Antibody Fv substitutions against a thioredoxin-like protein

The target was a thioredoxin-like fold domain-containing protein from Anaeromyxobacter sp. PSR-1.

Target sequence: MPTIQVFGTGCAPCKTMLRNVETAVAELHLDLQVEQVTRVQKMLEAGITGTPTLMVNGEIKSVGRVLDVDAIKAILGASRAETSK

Starting Fv, numbered sequentially along each chain: VH: DVQLQESGPSLVKPSQTLSLTCSVTGDSITNVGVSWIRKFPGNRLEYMGFVRSDGTLGYNPSLKSRISITRDTSKNQYYLDLNSVTTEDTATYYCANNWFDYWGQGTLVTVSA VL: DIVLTQSPATLSVTPGNSVSLSCRASQSVDGNLHWYQQKSHESPRLLIKYADMLESGIPSRFSGSGSGTDFTLSINSVETEDFGMYFCQQRKNDLSTFGGGTKLEIK

Predicted starting complex, target first:
Amino acid sequence: MPTIQVFGTGCAPCKTMLRNVETAVAELHLDLQVEQVTRVQKMLEAGITGTPTLMVNGEIKSVGRVLDVDAIKAILGASRAETSK
Amino acid sequence: DVQLQESGPSLVKPSQTLSLTCSVTGDSITNVGVSWIRKFPGNRLEYMGFVRSDGTLGYNPSLKSRISITRDTSKNQYYLDLNSVTTEDTATYYCANNWFDYWGQGTLVTVSA
Amino acid sequence: DIVLTQSPATLSVTPGNSVSLSCRASQSVDGNLHWYQQKSHESPRLLIKYADMLESGIPSRFSGSGSGTDFTLSINSVETEDFGMYFCQQRKNDLSTFGGGTKLEIK
């Protein structure tokens, strides 16, 4: 099961990223929770250098920018293909 | 739009198995997983467990020895079995999707001798 | 196991006044805290996701705040249809937990 984490706090770009990730998850029928990570210590431990950051299965997919729904769907679709093999 | 509906007996005797059905319409359960939640008479909610559309399961540790969640894709239904019930299992039982934006209407199950 | 403590257990309010409901987590859930309303004889209704993100179709008089362990649901100018139970839920882990609820009732 893929893990999906969005690093960032209550800033407007971070909220937009969360909404876009949830929309992408719903449109792909991925039946999983999207975790928000807000604590600075967790960001440092994960090597996060900017927010919002999208992490899928422990792998950083985007740093410091807001992805649109289609870009997120492409990232999530590729990750599903890898895990299903 | 996804819709969920619980069904099953309204009365179960102590020591028996409580068996409930969650019927899903508007999408296939190959796309829609469910969570089971119950509300006790004092308005307390308890998360019982989930099954994801890929078949991944998780059970509340307090129920793990008694709970089973299964499905039948041909009927588009999920099932909840709770073994060895007592009067403390009297509650309204809900199924919801795993984003919790769609809930069934709930079914009251009374456990009484 | 993450315990969510809601306070007060019961809150009496005159329609038109504003209220705040508290949810406190036993350990940090970051922003993974969601709010539900449940009226008598109805199923829970999702109000707010991720502490402060209002769900589509929910009136703007509802708002949320908080992160980590302390969270607040606010209702500005309570309307008669707002009376009922309010629950917080954490979804930091696959197995979620709910708070004990706050009953909002007419004063």

All structures were modeled, and the binding outcomes drawn from them are predictions, not measurements.

Trial 1. Heavy-chain Gly33 to Lys and Arg52 to His were combined with light-chain Asp30 to Ala and Asn32 to Leu. The heavy-chain pair had contacted target Asp31, while the light-chain pair had bonded to target Arg39 and Gln36, respectively. The variant ranked far worse than the starting design and had no reliable pose. Losing Asp30's charge may have contributed.

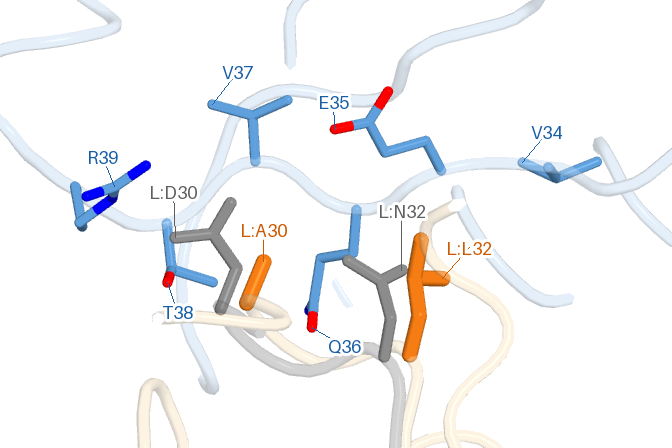
Light-chain Asn32 to Leu and Asp30 to Ala on the earlier pose near target Gln36 and Arg39, with old side chains gray, new ones orange and target residues blue. Throughout, dashed lines are the polar contacts of just the one model drawn; the text follows the consensus of the predictions, so the two can differ.

Trial 2. Light-chain Tyr50 to Leu accompanied light-chain Arg91 to Lys. Tyr50 had rested against target Leu18 and hydrogen-bonded to Glu22 and the Val34 backbone; Arg91 had bonded to target Gln33. The result was far inferior by the score, with uncertain placement. Leucine's inability to form tyrosine's side-chain hydrogen bonds was a plausible cause.

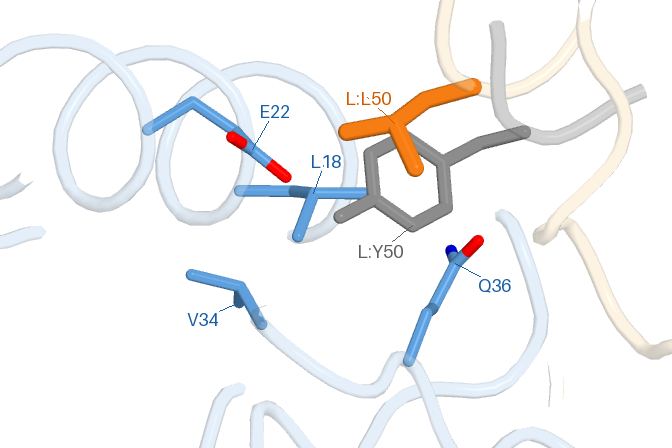
Light-chain Tyr50 to Leu beside target Leu18, Glu22 and Val34.

Trial 3. Light-chain Asn32, a partner of the target Gln36 backbone, became Ser, and light-chain Tyr50, spanning target Leu18, Glu22 and Val34, became Asn. A large reduction in affinity was expected, and no dependable pose emerged. Both replacements were polar but perhaps too short.

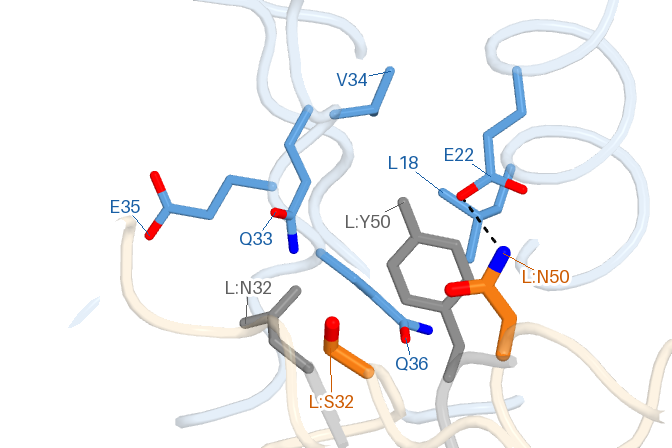
Light-chain Tyr50 to Asn and Asn32 to Ser near target Glu22 and Gln36.

Trial 4. Heavy-chain Gly33 to Arg, Arg52 to Pro and Ser53 to Pro altered three contacts with target Asp31, while light-chain Tyr50 to His altered the ring beside target Glu22. This ranked far worse, and its pose was unresolved. Consecutive prolines, which lack backbone hydrogen-bond donors, may have disrupted CDR-H2.

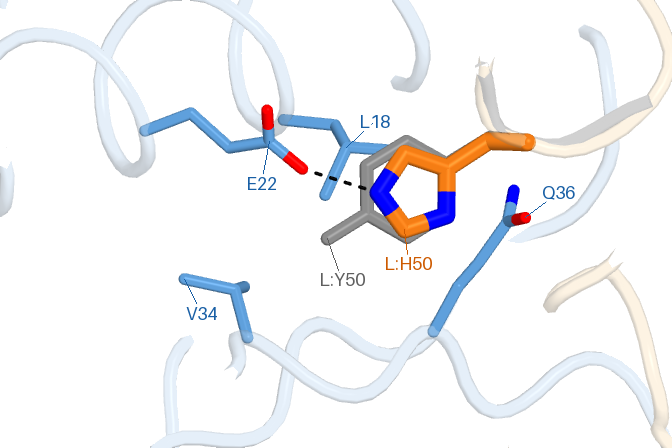
Light-chain Tyr50 to His near target Leu18 and Glu22.

Trial 5. The light chain received Gly31 to Leu, Asn32 to Gln, Lys49 to Arg and Tyr50 to Trp. The first two positions had bonded to target Gln36, the others to target Glu22. By the score, the incumbent was far superior. The pose shifted: Trp50 lay against target Arg19 and Glu22, Gln32 had no stable contact, and Leu31 and Arg49 only grazed the target. The added bulk probably displaced the light chain.

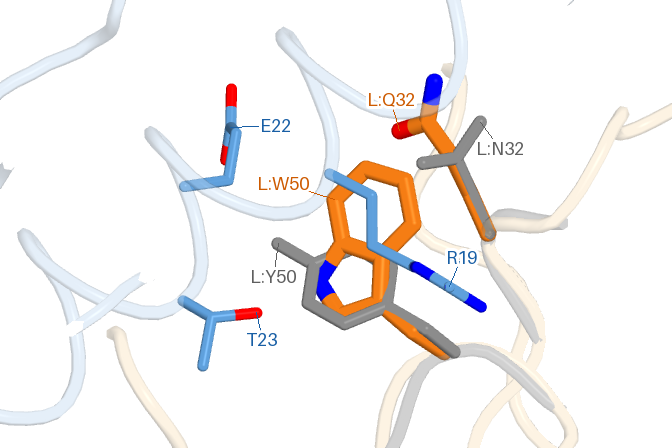
Light-chain Tyr50 to Trp and Asn32 to Gln near target Arg19 and Glu22, with the old binder laid onto the new pose.

Trial 6. Heavy-chain Asn31 to Leu, Gly33 to Lys and Trp99 to Asn were joined by light-chain Ser28 to Lys. The originals had touched target His29, Asp31, Val25 and Arg39, respectively. Predicted affinity fell sharply, and no trustworthy pose was found. Crowding at heavy-chain position 33 was one possible reason.

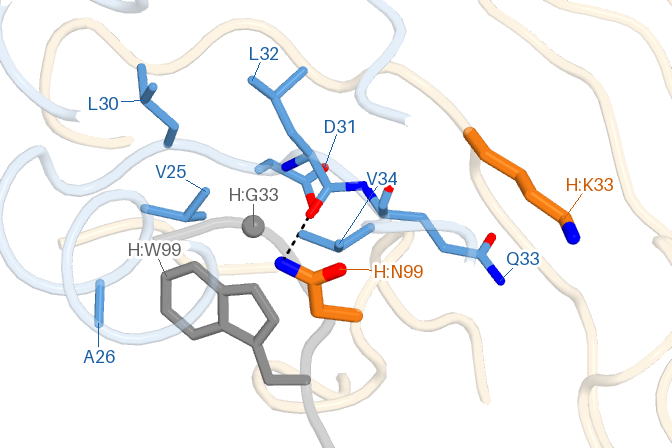
Heavy-chain Trp99 to Asn and Gly33 to Lys near target Val25 and Asp31.

Trial 7. Heavy-chain Thr30 to Lys was paired with heavy-chain Trp99 to Arg. Thr30 had no steady contact, whereas Trp99 had covered target Val25 and Leu30 and bonded to the Leu32 backbone. The variant ranked better and became the incumbent, carrying both substitutions forward. Arg99 lay against target Val25 and Ala26 and bonded to the Leu30 backbone, while heavy-chain Ser53 gained a bond to target Asp31. Lys30 made no steady contact. Arginine's long stem and polar tip may have suited this mixed surface, though neither substitution was tested alone.

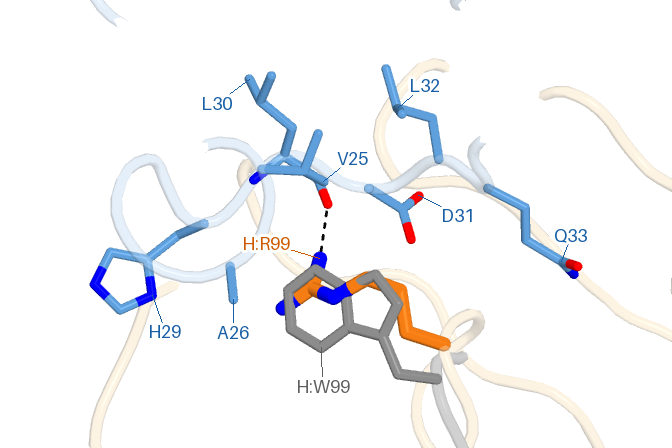
Heavy-chain Trp99 to Arg beside target Val25, Ala26 and Leu30.

Trial 8. Heavy-chain Ser53 to Arg and Asp54 to Phe came with light-chain Gly31 to Gln and Asp52 to Asn. The originals had met target Asp31, Met1 (faintly), Gln36 and Lys15, respectively. The design ranked far below the incumbent. Arg53 formed a salt bridge with target Glu82, and Phe54 leaned on the target's C-terminal tail. These gains apparently did not offset losing the salt bridge to target Lys15 and heavy-chain Gly33's bond to target Asp31.

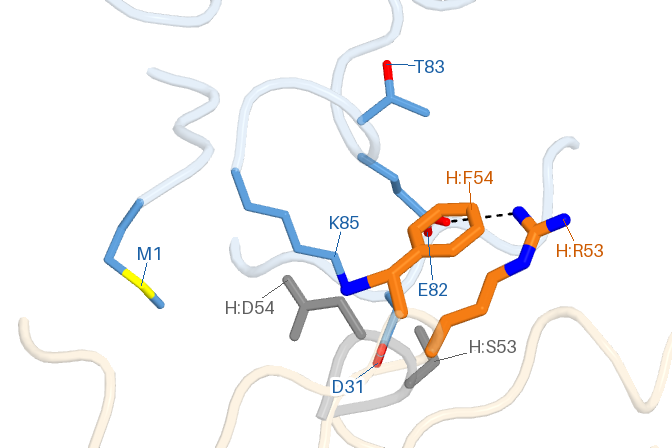
Heavy-chain Ser53 to Arg and Asp54 to Phe near target Asp31, Glu82 and Lys85.

Trial 9. The substitutions were heavy-chain Val32 to Gly and Asp54 to Ala, plus light-chain Ser28 to Arg and Asp52 to Leu. The first three positions had only brushed the target, while Asp52 had paired with target Lys15. The variant was far inferior by the score and could not be placed reliably. Removing that charge pair again may have mattered.

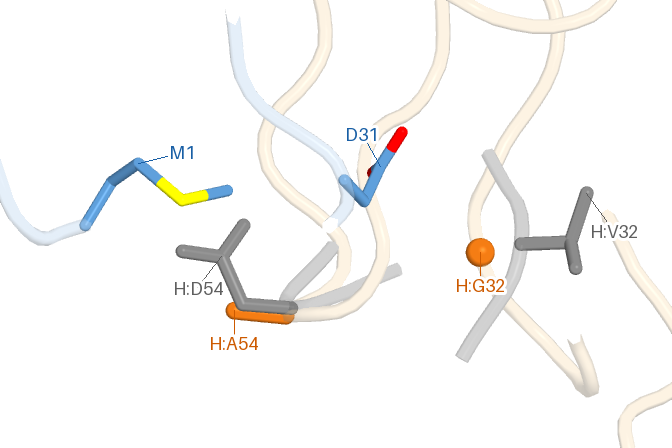
Heavy-chain Asp54 to Ala and Val32 to Gly on the earlier pose near target Met1 and Asp31.

Trial 10. Heavy-chain Gly33 to Glu and light-chain Gly31 to Ser replaced glycines whose backbones had bonded to target Asp31 and Gln36, respectively. The pair was expected to reduce affinity greatly. Both new residues still bonded to those partners, but heavy-chain Ser53 lost its hold on target Asp31, which heavy-chain Asn97 now contacted. A side chain at position 33 may have rearranged this site.

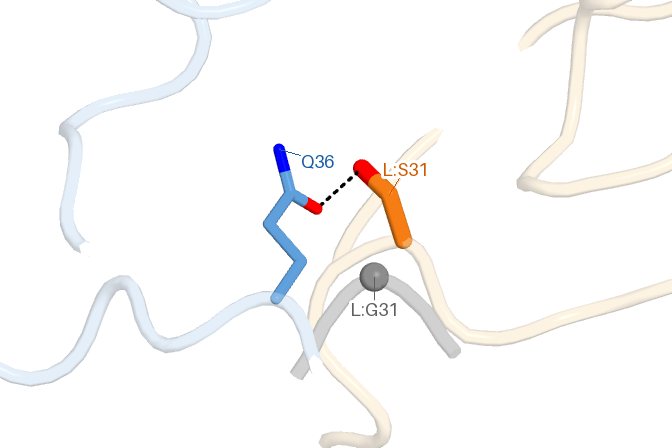
Light-chain Gly31 to Ser beside target Gln36.

Trial 11. Heavy-chain Asp54, barely reaching target Met1, became Glu, and light-chain Tyr50, bonded to target Glu22 and Val34, became Trp. This ranked worse. Glu54 remained peripheral, and Trp50 kept tyrosine's packing but neither hydrogen bond. The missing hydroxyl was the likeliest explanation.

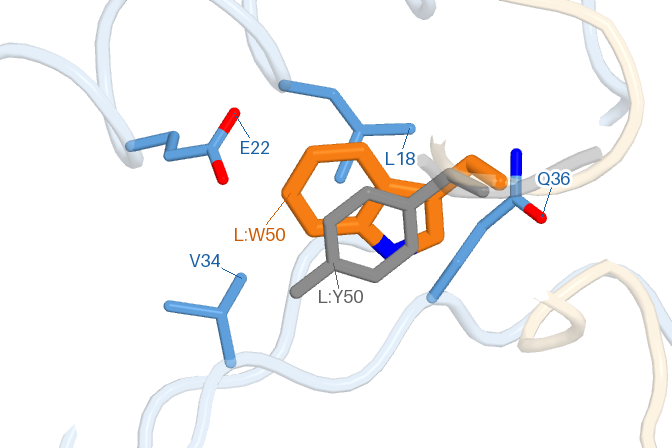
Light-chain Tyr50 to Trp against target Leu18, Glu22, Val34 and Gln36.

Trial 12. Heavy-chain Gly33 to Asn and light-chain Gly31 to Val revisited the backbone contacts with target Asp31 and Gln36. The outcome was far inferior by the score. Asn33 added a bond to the target Asp31 backbone, but heavy-chain Ser53 again lost that residue, and Val31 scarcely reached target Gln36. Both sites seemed to leave little room for side chains.

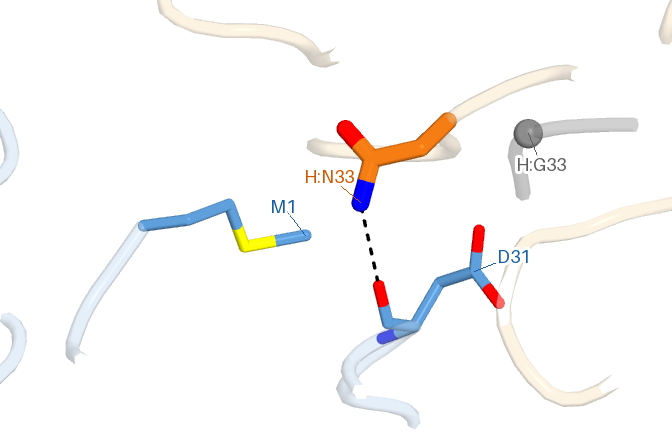
Heavy-chain Gly33 to Asn near target Met1 and Asp31.

Trial 13. Heavy-chain Ile29 to Leu, Asn31 to Glu and Gly58 to Asn were made with light-chain Glu55 to Leu. Only Asn31 had touched the target, lightly, at His29 and Asp31. The set was expected to enhance affinity, and all four entered the incumbent. Glu31 lay against target His29 and formed a salt bridge with Arg80, while heavy-chain Arg99 gained a bond to the target Leu32 backbone. The new charge pair plausibly helped, although the other three substitutions, still without steady contacts, could have acted indirectly.

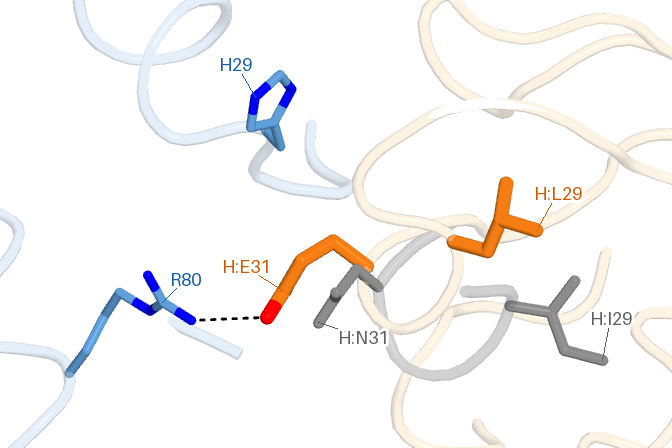
Heavy-chain Asn31 to Glu and Ile29 to Leu near target His29 and Arg80.

Trial 14. Heavy-chain Asp54 to Val accompanied light-chain Asp30 to His, Met53 to Ala and Lys92 to Trp. Asp54 had touched target Met1, Asp30 had bonded to target Thr38 and Arg39, Met53 had covered target Leu18 and Arg19, and Lys92 had sat near target Arg39. The variant ranked far worse, without a credible pose. Lost charge pairing and hydrophobic contact may both have contributed.

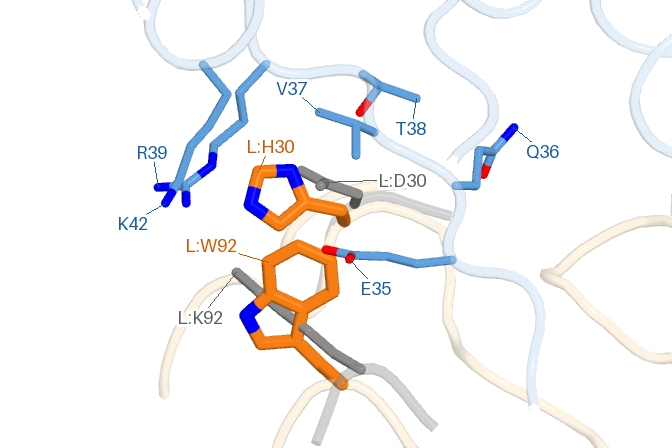
Light-chain Lys92 to Trp and Asp30 to His on the earlier pose near target Glu35 and Arg39.

Trial 15. Heavy-chain Arg52 to Pro, Ser53 to Gly and Asp54 to Ile rewrote the loop facing target Met1 and Asp31, while light-chain Gly31 to Ser changed a partner of target Gln36. Expected affinity dropped steeply, and the placement was uncertain. Proline followed by glycine may have reshaped CDR-H2.

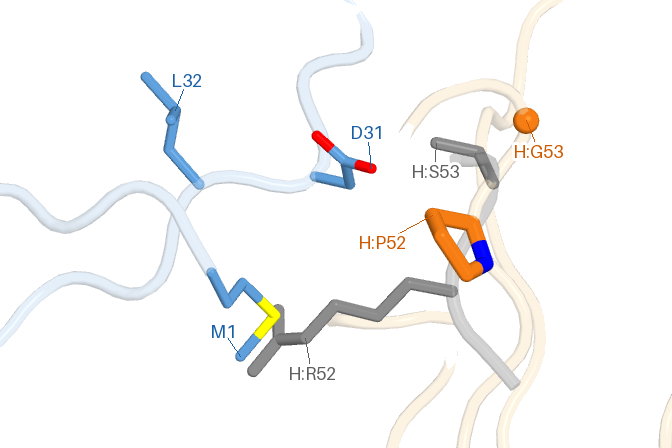
Heavy-chain Ser53 to Gly and Arg52 to Pro near target Met1 and Asp31.

Trial 16. Heavy-chain Arg52, in slight contact with target Met1 and Asp31, became Gln, and light-chain Asp30, bonded to target Thr38 and Arg39, became His. This was far inferior by the score and yielded no reliable pose. Each substitution removed a charge complementary to the nearby target, so either could have been responsible.

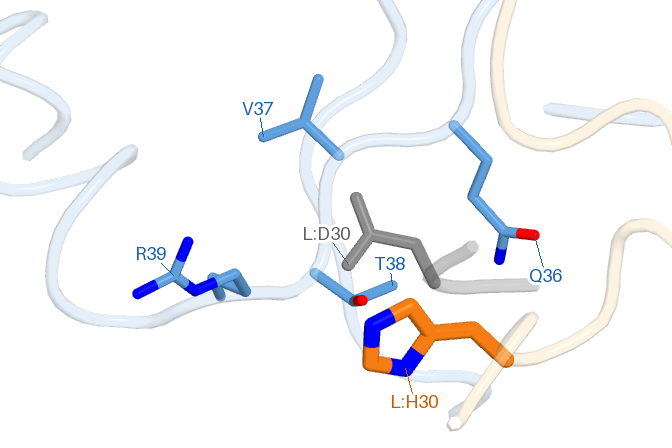
Light-chain Asp30 to His beside target Thr38 and Arg39.

Trial 17. Heavy-chain Val51 to His and Arg99 to His joined light-chain Ser28 to Gln and Asn32 to Tyr. Val51 and Ser28 had made little or no contact. Arg99 had by now paired with target Glu22, besides contacting Val25 and Leu32, and Asn32 had bonded to target Gln36. The design ranked far worse. Tyr32 kept that bond, but His99 bonded only to the target Leu30 backbone, and light-chain Asp30 lost its bond to target Thr38. Histidine probably lacked arginine's reach and charge.

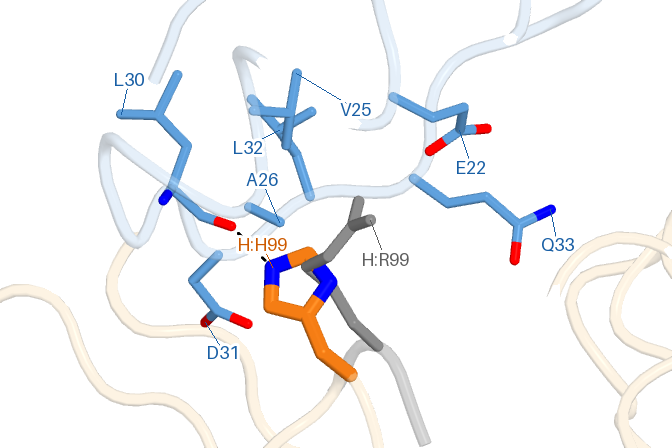
Heavy-chain Arg99 to His near target Glu22, Val25 and Leu30.

Trial 18. Heavy-chain Ser53 to Arg came with light-chain Asp30 to Phe, Asn32 to Lys and Tyr50 to Val. The originals had bonded to target Asp31, Arg39, Gln36 and Glu22, respectively. The combination was expected to reduce affinity substantially, and no convincing pose emerged. Disturbing four polar contacts together was probably too much.

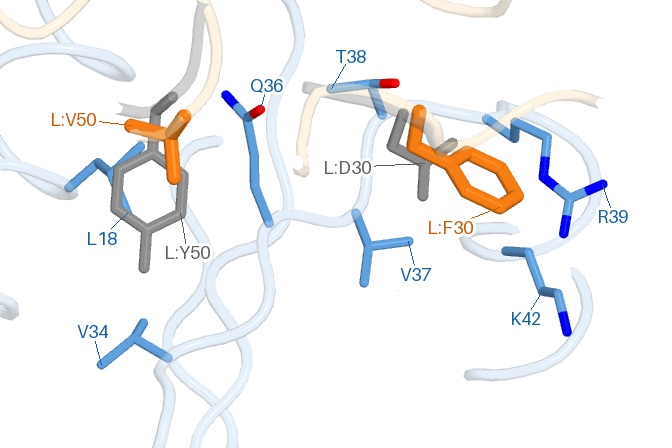
Light-chain Tyr50 to Val and Asp30 to Phe on the earlier pose near target Leu18, Gln36 and Arg39.

The best design came from trial 13 and retained the substitutions from trial 7. It ranked better than the starting design, and its interface was modeled with confidence.

Final sequence: VH: DVQLQESGPSLVKPSQTLSLTCSVTGDSLKEVGVSWIRKFPGNRLEYMGFVRSDGTLNYNPSLKSRISITRDTSKNQYYLDLNSVTTEDTATYYCANNRFDYWGQGTLVTVSA VL: DIVLTQSPATLSVTPGNSVSLSCRASQSVDGNLHWYQQKSHESPRLLIKYADMLLSGIPSRFSGSGSGTDFTLSINSVETEDFGMYFCQQRKNDLSTFGGGTKLEIK

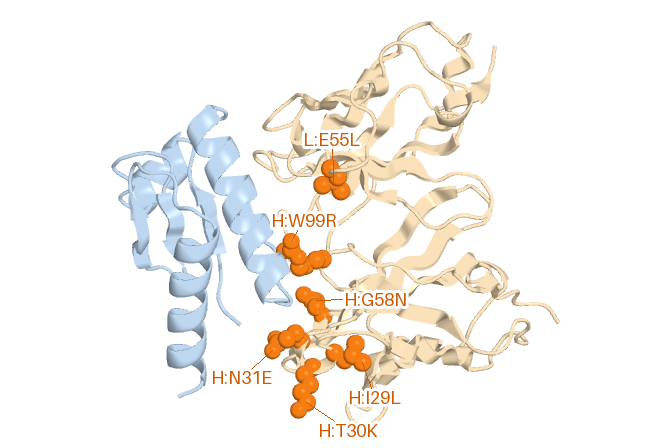
The final complex, with the target pale blue, the binder pale orange and side chains that differ from the start as orange spheres.

Because substitutions were always combined, individual preferences remained inferences. On the light chain, the predictions favored Tyr50, whose ring and hydroxyl served target Leu18, Glu22 and Val34, with hydrophobic Met53 alongside. They also favored compact Gly31 and Asn32 against target Gln36, Arg91 at target Gln33, and complementary charges: Asp30 for target Arg39, Lys49 for target Glu22 and Asp52 for target Lys15.

On the heavy chain, they favored a long, basic Arg99 reaching target Glu22, Val25 and Leu32, an acidic Glu31 near target Arg80, and small or polar residues around target Asp31, namely Gly33, Ser53 and Asn98. They argued against adding side chains at heavy-chain Gly33 or light-chain Gly31, replacing light-chain Tyr50, neutralizing either light-chain aspartate, or putting proline into CDR-H2.